Designing a minibinder against a Bacillaceae IS200-like transposase domain

The site on this target, a transposase IS200-like domain-containing protein from Bacillaceae, posed a problem of mixed chemistry. Nonpolar side chains lay among charged and polar ones, spread across helices and loops. A binder had to cover the greasy surface without stripping water from polar groups and leaving them unpartnered. All structures and binding outcomes described here were computed, and none was measured.

Target sequence: MVRTPRNWSPGTTYHVTARGNRKQDLFHDDEDRKKYLMYLQETKDKYPFTIHAYCLMSNHIHLLIETHDVPLEKIIRTLHTRYAVYFNKKYDYVGHVFQGRYGSTKIDTPSYFIKVSRYIHHNPVEAKLTLHPETYPWSSYPFYIHSIDNPLLSKERTLNYFPTPQISRYKEYVEKEPQTEGLNTTTIKK

Starting binder, a 64-residue helical miniprotein: DYEKDFKRFKELVEKHPDLQGKPVGFMAYLVLKKLEKLRKKGKKPSEKDRKNMRNYIKYLEEKE

Backbone model:
């Protein structure tokens, strides 16, 4: 399969999306989600990059990633190849786990960064998996709200956009009624 | 004292394998594995790594 070149630059932040093949979920159980997070940690140990937010839905994922010296494509390929091997072995599947290439949108303003952060963390509510985003266990949001560190996550950039008390202000922002304004969804293919 | 904290942290994580099925408990396990890898390589943990460990010690002790 021929891949379209991506517009990559060192030190750039992206909203990354990936979906499973239309006939199957990416995660059948929470063990699968734990494996994805374990491979994310191992990839982070191998390449310098920063995760500002993540959400592991059943049939797709969202990541808010800041890259440095290693291109986004290499990071995602390393992570998703390891996950696909695990998934296919566990479920005795063959072929592609992920549908096509991952989606990515470059984040070039503070306003857009915090909108994507909100979108990622509110997604389980939009999908009707939970009433309150802090109760969805497989996103980065509970770690923001409960003020406990996560080895995968860097919270400082996100929270520094909000005045003191930063966590409460961020919570108010995420949990306001969802809006479609200003989110560049044309590059997040579904 | 990092050495004392690490020993206590490892004990707490190993004492509570049931919590590894929950997101916060699983993150504590990942912190432990990162620290173990650093120690095998003779590398010092960052201040963020040490803070994560101390926070998870507090969290896990509250579960006792």

Each variant was made from the best design so far, called the template, and compared with it. All changes were in the binder, and residues belong to the binder unless marked as the target's.

1. V24P replaced a valine at the start of helix 3 that rested against target F143 and I148. The variant was a keeper, predicted to bind far better, and became the template. Proline kept both contacts, while K22 gained one with target W138 and M27 lost one with target N150. Proline restricts the backbone and is often comfortable in the first turn of a helix, so it may have steadied this segment against the nonpolar patch.

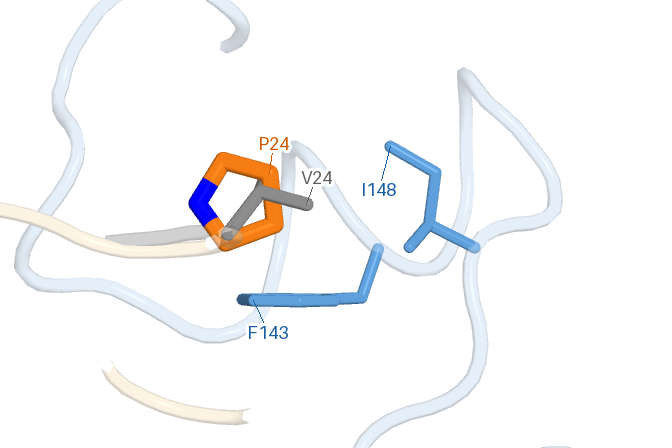
V24P beside target F143 and I148, with the old side chain gray, the new one orange and target residues blue. Dashes in these pictures mark polar contacts in a single prediction; the description keeps to bonds found in a majority of the models.

2. Q20Y, P24I, K48F and K51H came together. In helix 2, the Q20 backbone had hydrogen-bonded to target K34, and P24 had covered target F143 and I148. In helix 4, K48 had sat near the like-charged target K44, and K51 had grazed target D149. The set was expected to weaken binding greatly and was discarded. Yet Y20 lay against target K34, I24 kept the proline's partners, F48 met target P151 and H51 hydrogen-bonded to target D149. Losing the proline, along with the K22 contact to target W138, may have outweighed these gains, but no single change could be blamed.

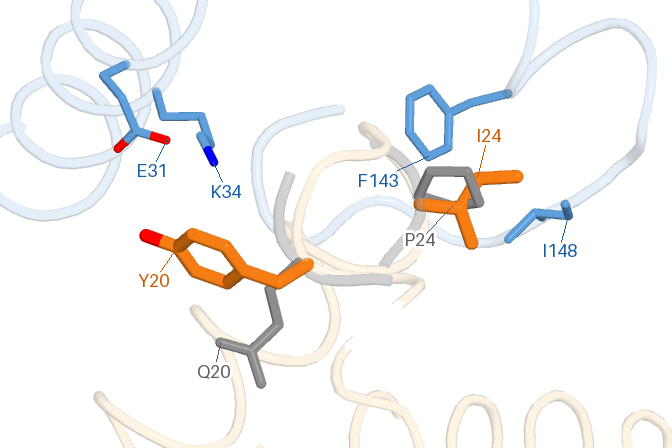
P24I and Q20Y with target E31, K34, F143 and I148.

3. F26Y added a hydroxyl to a helix 3 ring that leaned on target K34 and L37. The predicted outcome for binding was essentially no change, and the template kept phenylalanine. Tyrosine stayed against target K34 and hydrogen-bonded to its backbone but left target L37, while Y59 reached target I148. The new bond may simply have offset the lost nonpolar contact.

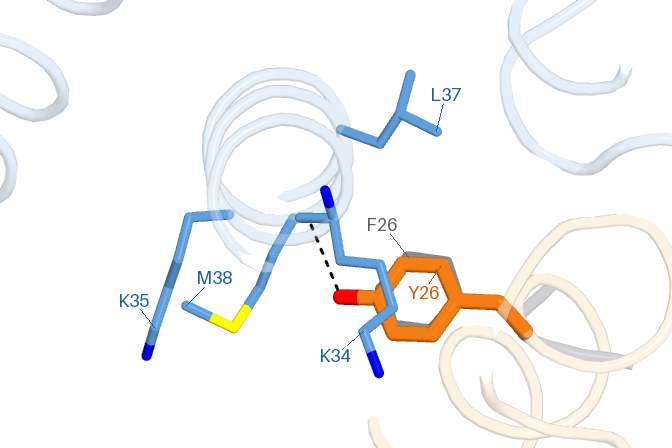
F26Y with target K34, K35, L37 and M38.

4. Y59K changed a helix 4 tyrosine that had no persistent target contact in the template. Taken alone, it was predicted to make binding far weaker, and it was rejected. Lysine found no steady partner either, and M27 regained target N150. These contacts did not explain the decline.

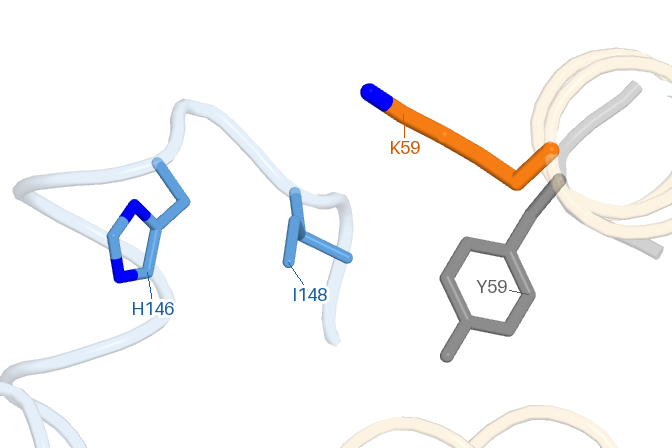
Y59K with target H146 and I148.

5. K34Y replaced the binder's own K34, in helix 3, which lay against target D45 and formed a salt bridge with it. Modelled engagement of the target waned, so lysine stayed. Tyrosine only brushed target Q41 and D45. The likely cost was the charge pair, which a neutral ring could not reproduce.

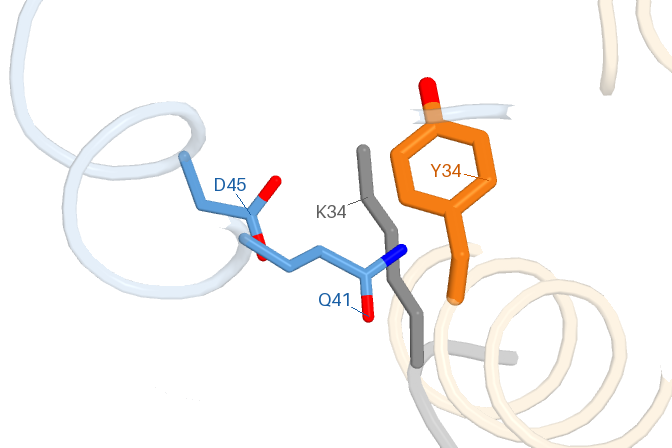
Binder K34Y with target Q41 and D45.

6. D1S, G21A, K22E and K48R were combined. D1, at the chain's start, had no steady partner, and G21 in helix 2 had skimmed target D30, K34 and W138. The loop residue K22 had rested on target W138, and K48 had been near target K44. This form was predicted to perform worse than the template and was set aside. S1 and E22 held no steady contact, A21 grazed target K34, and R48 grazed target N150, P151 and L153. Elsewhere, M27 and Y59 gained contacts, but F26 left target L37. Lysine suits a tryptophan face better than glutamate does, making K22E a plausible but unproven culprit.

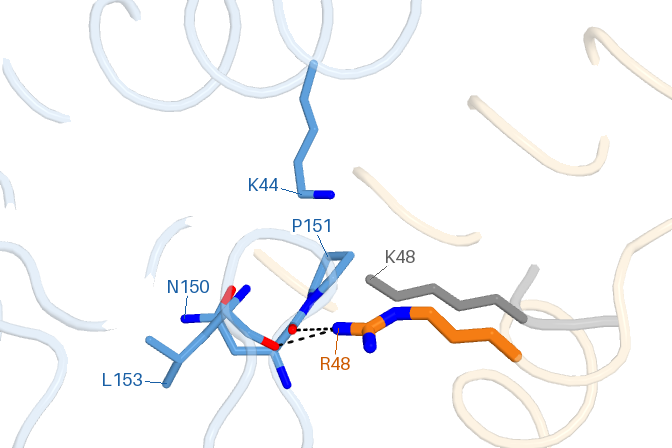
K48R with target K44, N150, P151 and L153.

7. K44E reversed the charge of the binder's K44, a loop residue with no lasting target contact. This variant was a keeper, computed to bind better, and the template now carried V24P and K44E. Glutamate also lacked a steady partner, although the L30 backbone gained a hydrogen bond to target Q41. Any benefit was probably indirect, perhaps through reduced repulsion within a lysine-rich stretch of the binder.

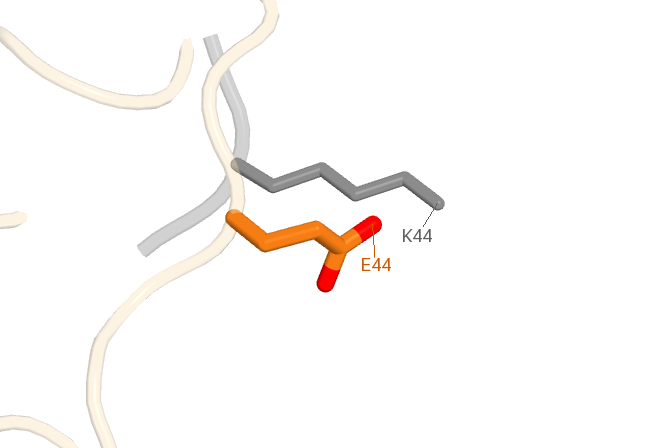
Binder K44E, with no target residue near enough to be drawn.

8. L30Q put an amide in place of a helix 3 leucine whose side chain met target M38 and whose backbone bonded to target Q41. It was expected to weaken binding sharply and was not kept. Glutamine made no steady contact, and the binder shifted. K22 paired with target D30 and P24 reached target P142, but F26 left target L37 and M27 left target P151 and L152. A nonpolar side chain here apparently helped hold helix 3 in position.

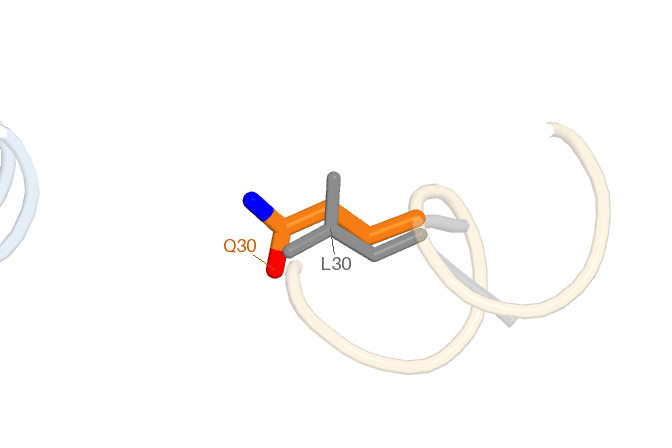
L30Q with the two binders superimposed and no target residue near enough to be drawn.

9. L30V shortened the same leucine, next to target M38 and Q41. The computed outcome was no appreciable change in binding, and leucine remained. Valine nestled against both residues, while Y29 and K33 also closed on target M38. A smaller hydrophobic group seemed sufficient, perhaps because its neighbours shared the work.

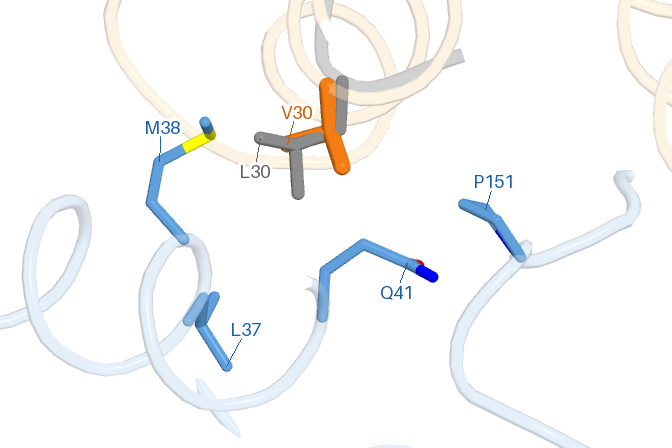
L30V with target L37, M38, Q41 and P151.

10. M27E introduced an acid where a helix 3 methionine lay among target F143, P151 and L152. On its own, this change was predicted to leave the binder far less tightly bound, and it was discarded. The variant could not be placed reliably on the target, so its contacts were unknown. Burying a carboxylate among nonpolar groups would probably cost hydration with little in return.

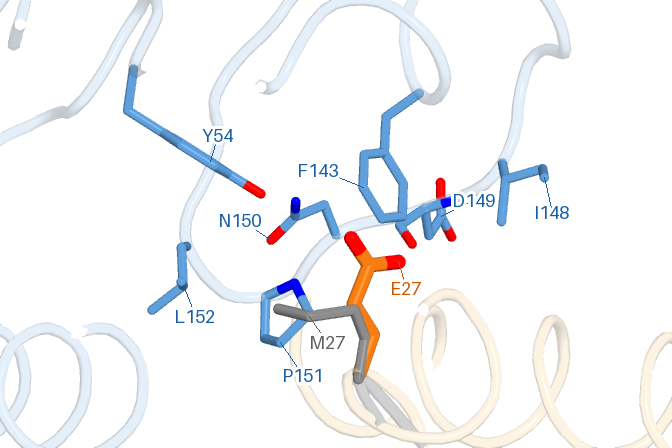
M27E overlaid on the template's pose, with target Y54, F143 and I148 through L152.

11. Q20A, L30Q, K51D and Y56L were made at once. Q20 had grazed target K34, L30 had engaged target M38 and Q41, and K51 had brushed target D149. Y56, in helix 4, had covered target I148 and D149 and hydrogen-bonded to the latter's backbone. Predicted engagement waned steeply, and the template stood. No trustworthy bound arrangement emerged. L30Q had been damaging alone and might have sufficed, though an aspartate near target D149 could have added repulsion.

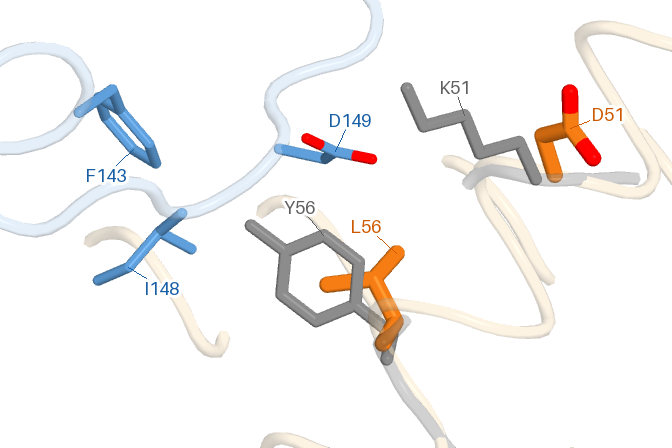
Y56L and K51D with target F143, I148 and D149.

12. F26W enlarged the ring that sat against target K34 and L37. Against the target, this form was modelled as performing worse than the template, which was retained. Tryptophan kept both partners and added target M38, but the binder moved. N52 and N55 gained hydrogen bonds to the target backbone, while P23 lost target P137 and M27 lost target P151 and L152. The extra bulk seemed to gain local contact at the expense of the overall fit.

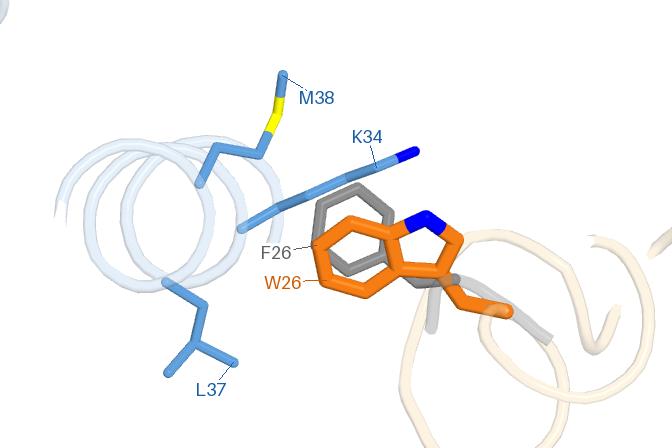
F26W with target K34, L37 and M38.

13. P17K, G21H, M27A and K34E formed the next variant. P17 in helix 2 had no steady partner, and G21 had skimmed target D30, K34 and W138. M27 had lain among target F143, P151 and L152, and binder K34 had paired with target D45. Predicted to bind far worse, the variant was dropped. Its position on the target was too uncertain to assign contacts. Trimming the methionine and facing an aspartate with glutamate were both plausible causes, but their effects could not be separated.

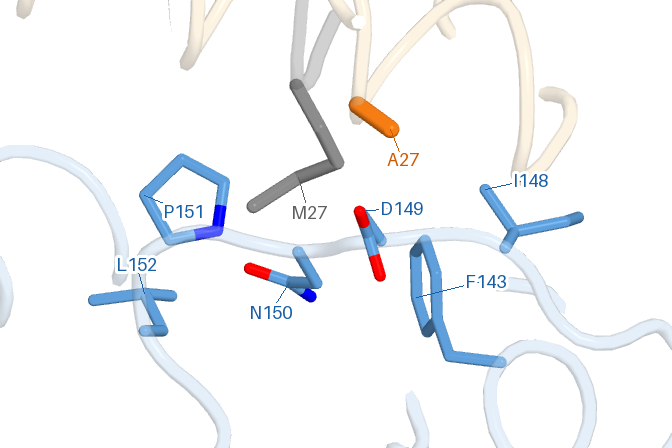
M27A with target F143 and I148 through L152.

14. F26L, L30Q, K34E and Y56L all altered interface residues. F26 had met target K34 and L37, and L30 target M38 and Q41. Binder K34 had paired with target D45, and Y56 had covered target I148 and D149. The combination was expected to weaken binding severely and was rejected. In a shifted pose, L26 only grazed target K34, Q30 and E34 had no steady partners, and L56 kept only target I148. New contacts appeared elsewhere, but P23, M27 and V31 lost target P137, L152 and P151, respectively. Several supports along helix 3 had probably failed together.

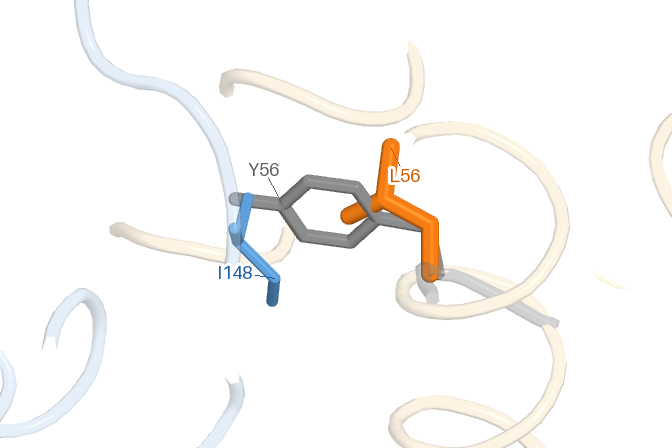
Y56L beside target I148, with the two binders superimposed.

15. G21A was combined with K48R, N52L and Y56F in helix 4. G21 had skimmed target D30, K34 and W138, and K48 had been near target K44. N52 had brushed target D149 and P151, while Y56 had rested on target I148 and D149, bonding to the latter's backbone. The predicted outcome was an improvement, and all four changes entered the template. R48 hydrogen-bonded to the backbone of target N150, P151 and L153, and L52 settled against target D149 and P151. F56 retained only its packing with target D149, and A21 stayed peripheral. K37 gained a salt bridge to target E42, while L30 lost its bond to target Q41. A closer fit to the target loop was the likely reason, though no change was isolated. G21A and K48R had also appeared in variant 6, without those arginine bonds, suggesting that context mattered.

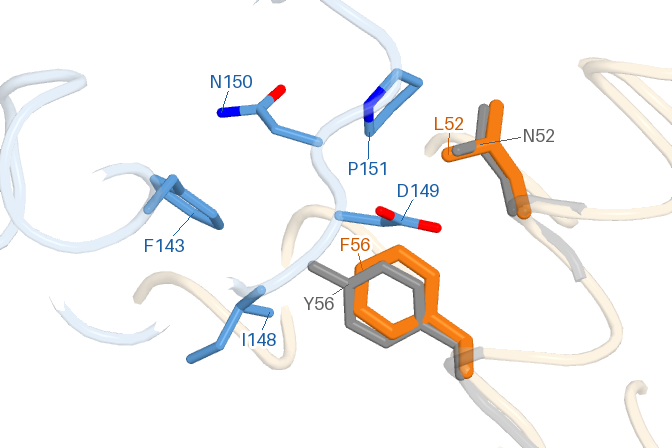
Y56F and N52L with target F143 and I148 through P151.

16. V31L lengthened a helix 3 valine that touched target P151. Taken alone, it gave a variant predicted to bind about as tightly as the template, so valine stayed. Leucine only brushed the proline. L30 gained target L37 and F56 gained target P151, while R48 lost its bond to target N150. These small adjustments may have cancelled out.

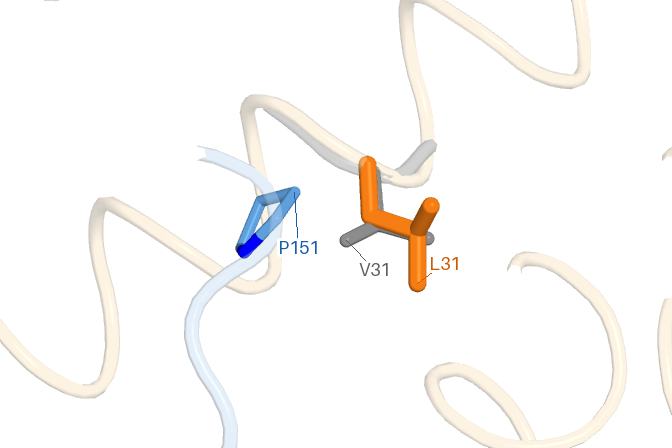
V31L beside target P151.

17. L30D placed a short acid where leucine rested on target M38. Computed engagement waned drastically, and the template was kept. No dependable pose was found. With valine tolerated and glutamine strongly disfavoured, the simplest reading was that this position needed a nonpolar side chain.

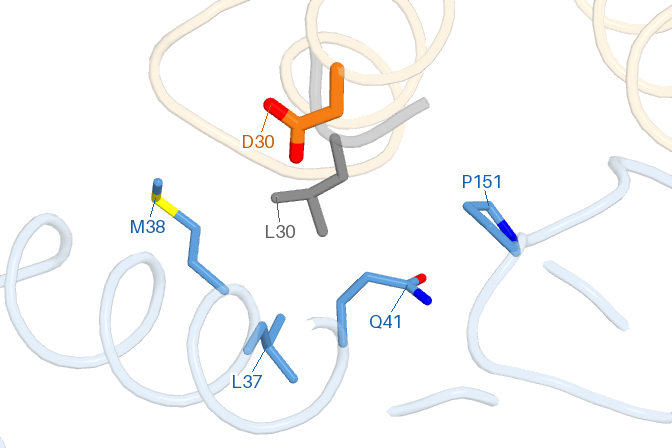
L30D with target L37, M38, Q41 and P151.

The best design overall was variant 15, which carried G21A, V24P, K44E, K48R, N52L and Y56F. It was predicted to bind far better than the starting binder, and its interface was modelled with confidence.

Final sequence: DYEKDFKRFKELVEKHPDLQAKPPGFMAYLVLKKLEKLRKKGKEPSERDRKLMRNFIKYLEEKE

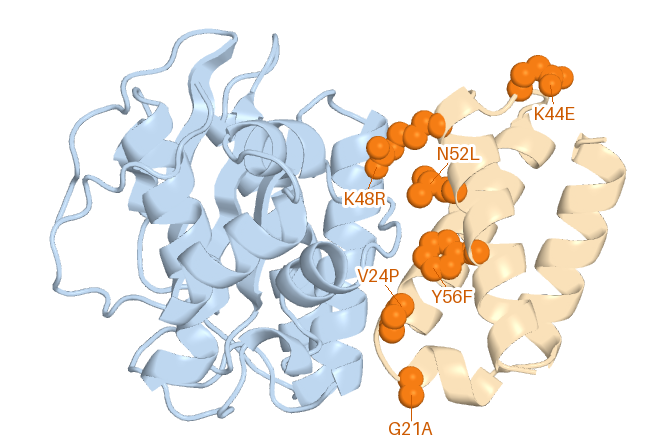
The final complex, with the target pale blue, the binder pale orange and side chains that differ from the start as orange spheres.

For this target, the predictions favoured a nonpolar core on helix 3 and the loop before it. K22 and P23 lay against target W138, and proline was preferred to valine at position 24, beside target F143 and I148. Position 26 suited phenylalanine or tyrosine against target K34, and methionine at 27 fitted among target F143, P151 and L152. Leucine or valine served at 30, facing target M38, and at 31, facing target P151.

Around that core, the predictions favoured lysines at 34 and 37 opposite target D45 and E42, and glutamate at the binder's outlying position 44. On helix 4, R48, L52 and F56 were supported only as part of a group, and together with N55 they engaged the target loop from D149 to L153. The changes to avoid, by the same predictions, were polar or acidic residues at 30, an acid at 27, tryptophan at 26 and loss of the positive charge at 34. Lysine in place of Y59 was also disfavoured, even though that tyrosine made no steady target contact in the final design.